# Designing a minibinder for a STAS/SEC14 domain-containing protein

The target is a STAS/SEC14 domain-containing protein from Hymenobacter.

Target sequence: MPATTPVSGFSSDYLTIDYRPDLHLLTLRWLRDVTFSELQAGFQAAHAAARTAGATRWLIDVRRRLEMDAVPSTWVANQLLPVVAAELPGTLQVAYLLAPARHEAIQTVPNLKNAVLQAQAPSQPYRLQVFIDEGEAVRWACSL

Starting binder: GELERIIEEIRREAEEAVGGDHDELFRWFLRAAVVLARHHFARGATPEEILEQFRENLRQHLLFREARRAEQQ

Predicted starting complex, target first:
């Protein structure tokens, strides 16, 4: 049995979605900057995969997204992720894997910082954390 | 019950704010608003606290909607 399972029915040049059943880990790797329509399509595909697999642990790799836009976007943080969290057993944990430049920017640029803080609020029905090291991100995502 | 009344008020205010165009973006917003209301209610939030959070999220949604329209010219 392979260690990862590709998401059935989704094919794009901007996002790969893989699932590790042994870890209950869904991994989204964004391969370039995207339009909102592409972002929405990609996250809706991830939502469908998570529903099918019961995946409560997400790794979201945005290291190849070069635009310094907010991650998560407001739509992801306040619409997509709450819906996903409500449909899954257990606690949804979302680890964002950031390039060092973006990780630095979220410390100082207000709209980028606020997007992360909003998604990390205790009132959210999911938990979200940011990392620059993939091993640490995976360990945290799988910690529940 | 009380939660159902809160959800009905959420639906009413969201529909009023957006008007008649219930596109996919609106349907996502409303679905999330209901989920968050149930979540906060289960954690002991009052109806006023739940509606305050919903209204802030609605404001953010309307700003997001305007930003998308500006991109489309």
């Amino acid at each position: 049995m392979p260690a990862t399972t590709p998401v059935s029915g989704f094919s794009s040049d901007y996002l790969t979605i893989d699932y590790r059943p042994d870890l209950h880990l869904l991994t989204l790797r964004w391969l370039r900057d995207v339009t909102f329509s592409e972002l929405q399509a990609g996250f809706q595909a991830a939502h469908a995969a998570a529903r099918t697999a019961g995946a409560t642990r997400w790794l979201i790799d945005v290291r190849r997204r070069l635009e310094m836009d907010a991650v998560p976007s407001t739509w992801v943080a306040n619409q997509l992720l709450p819906v996903v969290a409500a449909e899954l057993p257990g606690t949804l944990q979302v680890a964002y894997l950031l390039a060092p430049a973006r990780h630095e920017a979220i410390q100082t640029v207000p709209n980028l910082k606020n997007a992360v803080l909003q998604a990390q609020a205790p009132s959210q029905p999911y938990r979200l954390q940011v990392f620059i090291d993939e091993g640490e991100a995976v360990r945290w995502a799988c910690s529940l | 019950g009380e939660l159902e009344r809160i959800i009905e008020e959420i639906r009413r205010e969201a529909e009023e704010a957006v008007g008649g165009d219930h596109d996919e973006l609106f349907r996502w917003f409303l679905r999330a608003a209901v989920v968050l209301a149930r979540h906060h209610f289960a954690r002991g939030a009052t109806p006023e606290e739940i509606l305050e959070q919903f209204r802030e999220n609605l404001r953010q949604h309307l700003l997001f909607r305007e930003a998308r329209r500006a991109e489309q010219q």

Every structure and outcome here is a computer prediction, not an experimental measurement.

1. The binder substitutions E24Q and F29W are predicted to weaken binding greatly. E24 only grazes target Q44, and glutamine finds no steady partner. Tryptophan still lies against target Q79 but lacks the backbone hydrogen bond made by F29, while binder W28 loses target Q44. The larger ring may shift helix 2, though either substitution could be responsible.

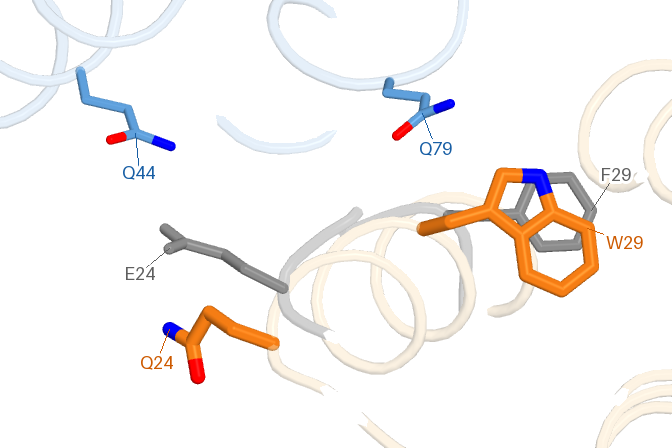
F29W and E24Q near target Q44 and Q79, with old side chains gray, new ones orange and target residues blue. These views use one predicted model apiece and draw its polar contacts as dashes; a bond that most other predictions lack is treated as absent in the text.

2. With R43Q and R68N, predicted binding is essentially unchanged. Binder position 43 gives up a faint contact with target P122 and S123, and the shorter N68 hardly reaches target F36, where arginine packed. The starting design remains the baseline.

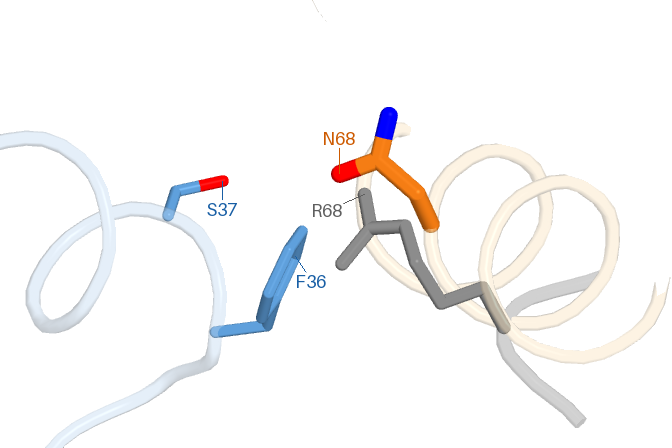
R68N beside target F36 and S37.

3. A candidate with V35I and H39V is predicted to bind worse. Isoleucine keeps target P82 and A86 and adds V83. Valine, however, cannot replace the hydrogen bond from binder H39 to the backbone of target S123, and it largely leaves target P125. These losses may outweigh the added packing.

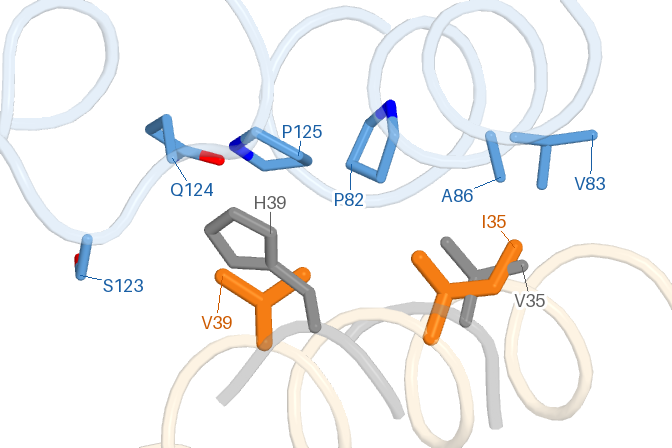
V35I and H39V with target P82, V83, A86 and S123 to P125.

4. Together, A32L and H61F are predicted to impair binding severely, leaving no reliable bound arrangement. In the baseline, binder A32 rests against target Q79 and binder H61 hydrogen bonds to it. Leucine may crowd that spot, and phenylalanine cannot make the bond.

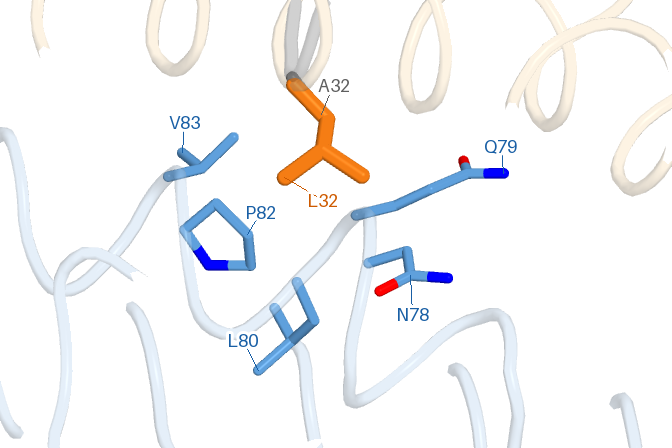
A32L superimposed on the baseline's pose, near target N78 to V83.

5. F29I with H39R is predicted to bind much worse, and the complex cannot be modelled with confidence. The pair replaces the binder's ring against target Q79 and its histidine against the target loop at S123 and P125. Their separate effects are unknown.

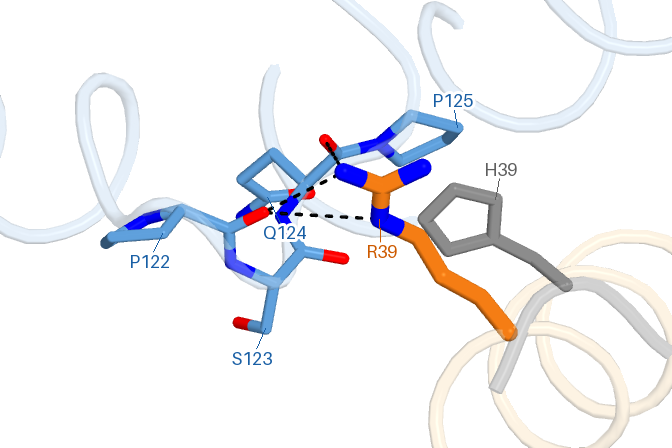
H39R beside target P122 to P125.

6. H40M is predicted to strengthen binding. Methionine, like histidine, packs against target S123, while binder H39 gains packing on S123 and binder L36 reaches target Q124. A flexible, nonpolar side chain may let this end of helix 2 settle against the loop, although binder W28 loses its hydrogen bond to target Q44. This candidate becomes the baseline.

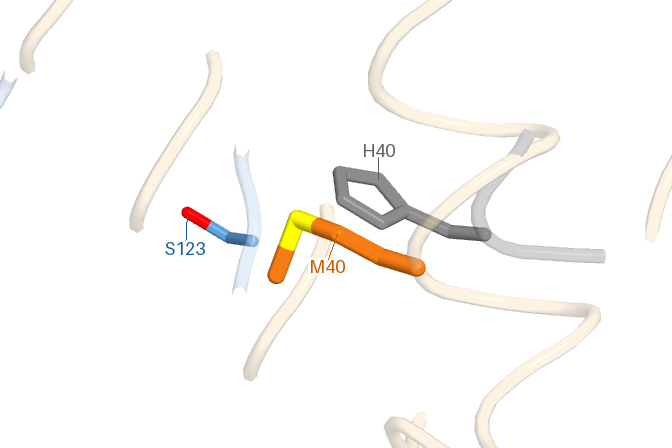
H40M beside target S123.

7. F64A is predicted to weaken binding sharply. In helix 3, the binder's phenylalanine packs against target F36, V71 and W75, whereas alanine makes no lasting contact. This hydrophobic patch probably needs a large side chain to cover it.

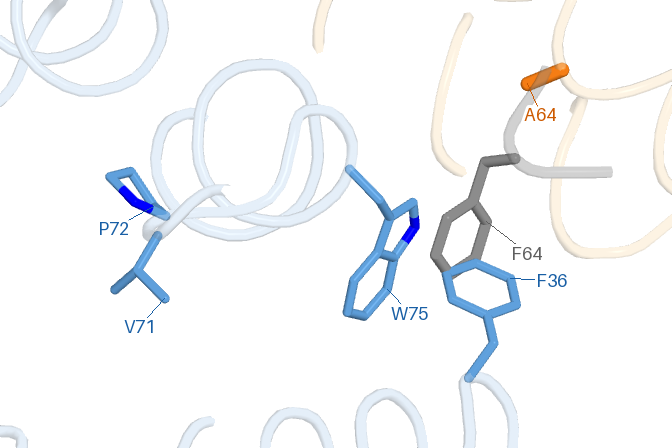
F64A with target F36, V71, P72 and W75.

8. Combining V35S and R68S is predicted to impair binding greatly. Binder S35 trades packing on target P82 and A86 for a hydrogen bond to the P82 backbone, likely a poor exchange on a nonpolar surface. Binder S68 scarcely touches target F36 and lacks the hydrogen bond that arginine makes to target Q40 in this baseline.

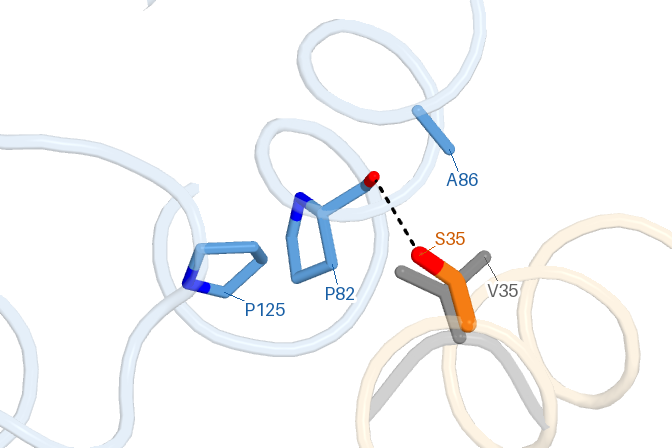
V35S with target P82, A86 and P125.

9. The Q60R candidate is predicted to bind far worse. Binder Q60 packs against target T74 and hydrogen bonds to target N78 and Q118. Of these partners, arginine keeps only Q118, suggesting that the longer, charged side chain fits poorly beside the target helix.

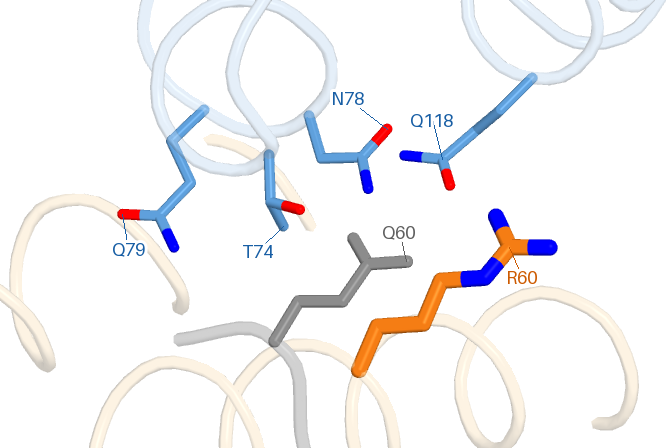
Q60R with target T74, N78, Q79 and Q118.

10. Q53N and A67K are predicted to improve binding. Binder position 53 loses only a marginal contact with target S123. Lysine packs on target F36 as alanine did, and its long hydrocarbon stem may cover the ring better. Elsewhere, binder H39 gains a hydrogen bond to target P122 and binder N57 to target Q79, while binder Q60 loses those to target N78 and Q118. Both substitutions enter the baseline.

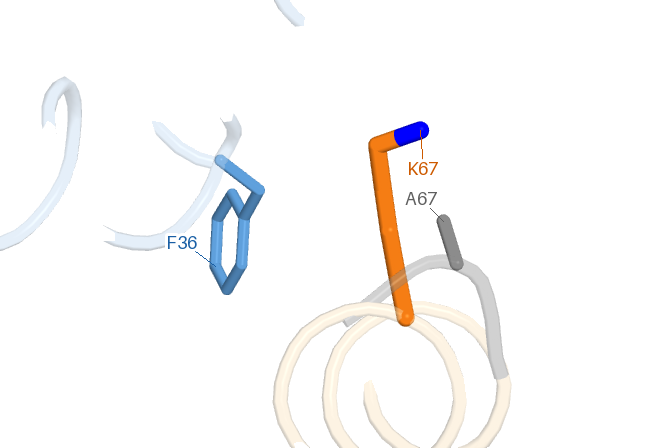
A67K beside target F36.

11. L36I is predicted to weaken binding. Either side chain packs on target P82, but with isoleucine, binder R43 loses its packing and hydrogen bond at target P122. Branching close to the backbone may alter how helix 2 meets this loop.

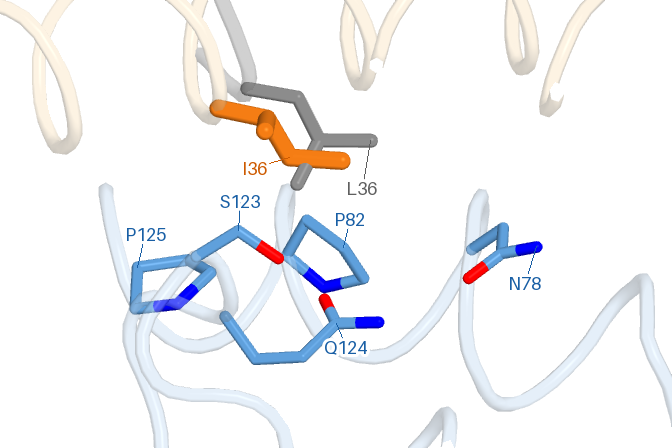
L36I with target N78, P82 and S123 to P125.

12. On its own, R68N is predicted to impair binding substantially. Asparagine still touches target F36 but loses the hydrogen bond to target Q40. That bond is absent from the starting design, which may explain why the same substitution appears harmless in candidate 2, alongside R43Q. What a residue contributes can depend on the rest of the binder.

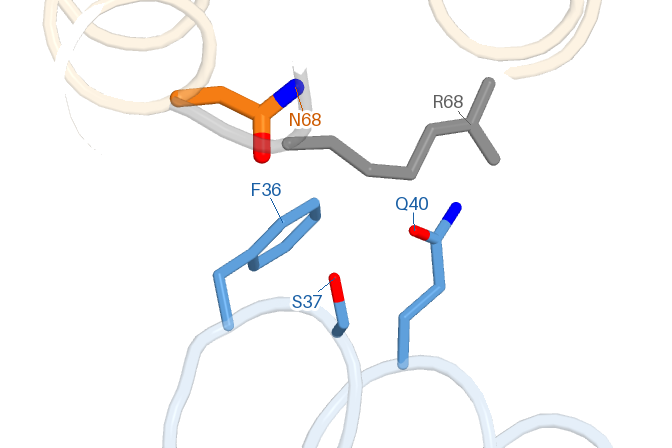
R68N with target F36, S37 and Q40.

13. With V35L and H61Q, the binder is predicted to bind much worse. Leucine keeps target A86 and adds V83, but leaves target P82 and P125, which valine touches. Binder Q61 retains the hydrogen bond to target Q79 without histidine's packing. Poorer fit against the prolines is a plausible cause, but it is not isolated.

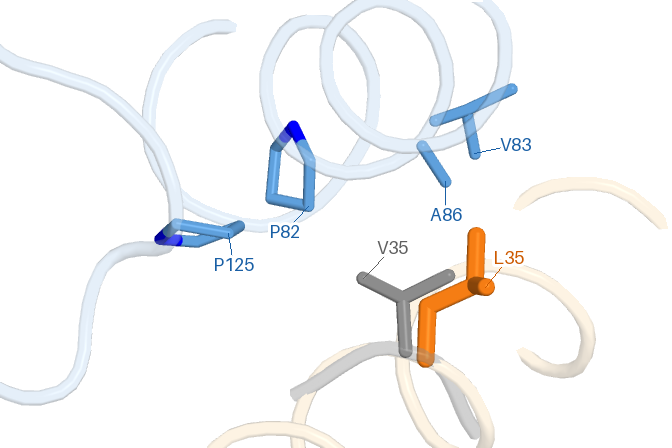
V35L with target P82, V83, A86 and P125.

14. A32Y and H61Y are predicted to weaken binding drastically, and no dependable complex emerges. Binder A32 sits against target Q79 and P82, with binder H61 also on Q79. As in candidate 4, enlarging both positions probably leaves too little room for the target helix.

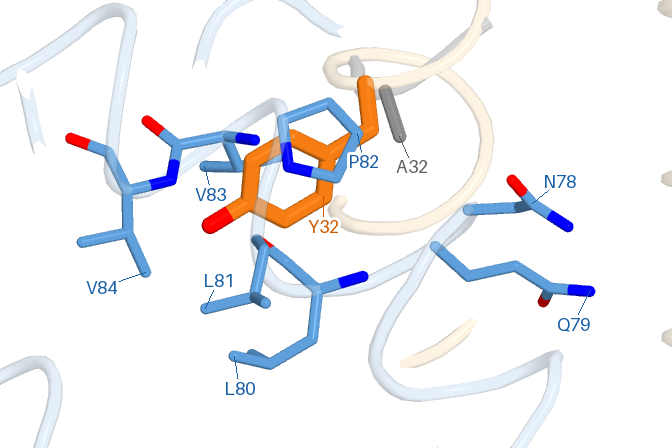
A32Y superimposed on the baseline's pose, near target N78 to V84.

15. The reversion K67A is predicted to impair binding heavily. Lysine packs against target F36, while alanine now has no steady contact. Because binder N53 stays in place, this result supports lysine as a contributor to the gain in candidate 10.

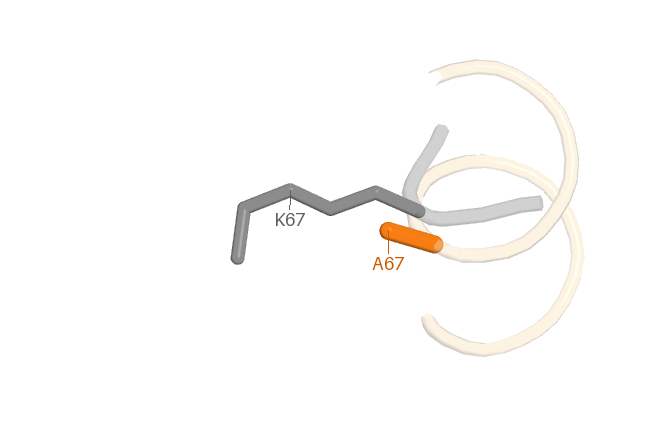
K67A, with the earlier binder superimposed on the new pose and no target residue near enough to draw.

16. The pair W28L and H61A is predicted to strengthen binding. Binder W28 lies against target Q44, H47 and L80, whereas leucine packs among target W75, Q79, L80 and V83, a more hydrophobic setting that may suit it well. Binder A61 only brushes target Q79, so the histidine's hydrogen bond is dispensable in this combination. The credit cannot be divided, and both substitutions join the baseline.

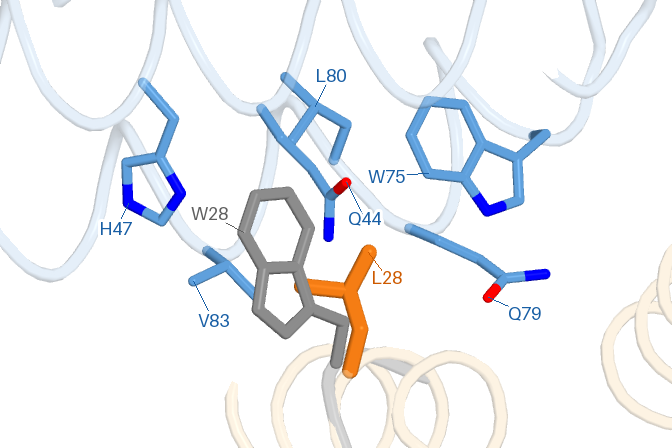
W28L with target Q44, H47, W75, Q79, L80 and V83.

17. Q60F with E71P is predicted to bind far worse. Phenylalanine replaces the hydrogen bond to target T74 with packing. Binder E71 packs on target T35 and F36 and hydrogen bonds to the backbone of F36 and S37 and to the S37 side chain. Proline loses all of this and may also distort helix 3.

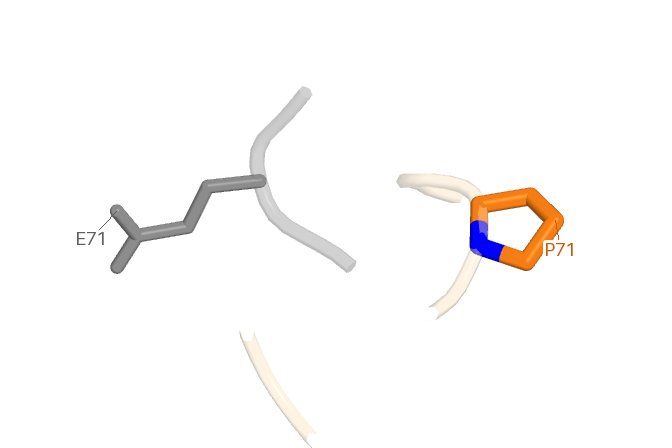
E71P, with the earlier binder superimposed on the new pose and no target residue near enough to draw.

The best design is candidate 16, carrying W28L, H40M, Q53N, H61A and A67K. It has a confidently modelled interface and is predicted to bind far better than the starting design.

Final binder: GELERIIEEIRREAEEAVGGDHDELFRLFLRAAVVLARHMFARGATPEEILENFRENLRQALLFREKRRAEQQ

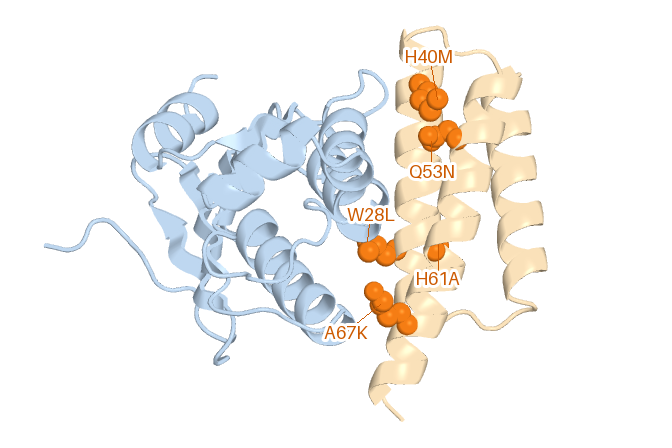
The final complex, with the target pale blue, the binder pale orange and side chains that differ from the start as orange spheres.

Along binder helix 2, the predictions favor close nonpolar packing: L25 on target F36 and W75, L28 among target W75, L80 and V83, F29 and a small A32 against target Q79, and V35 and L36 on target P82. Binder R31 adds a salt bridge to target E87. At the target loop from P122 to P125, the preferred design uses binder H39 and R43 for hydrogen bonds to the backbone and M40 for packing.

Along binder helix 3, the predictions favor an aromatic F64 on target F36 and W75, with the long side chains of K67 and R68 also covering F36. Polar binder residues supply hydrogen bonds: N57 to target N78, Q60 to target T74, R68 to target Q40, and E71 to target F36 and S37. A small residue at binder position 61 works alongside L28.

The predictions disfavor shortening binder positions 64, 67 or 68 once these contacts are in place, as well as arginine at 60 and isoleucine at 36. With less certainty, because the evidence comes from paired substitutions, they also argue against bulk at 32 and 61, proline at 71, and replacing F29, V35 or H39.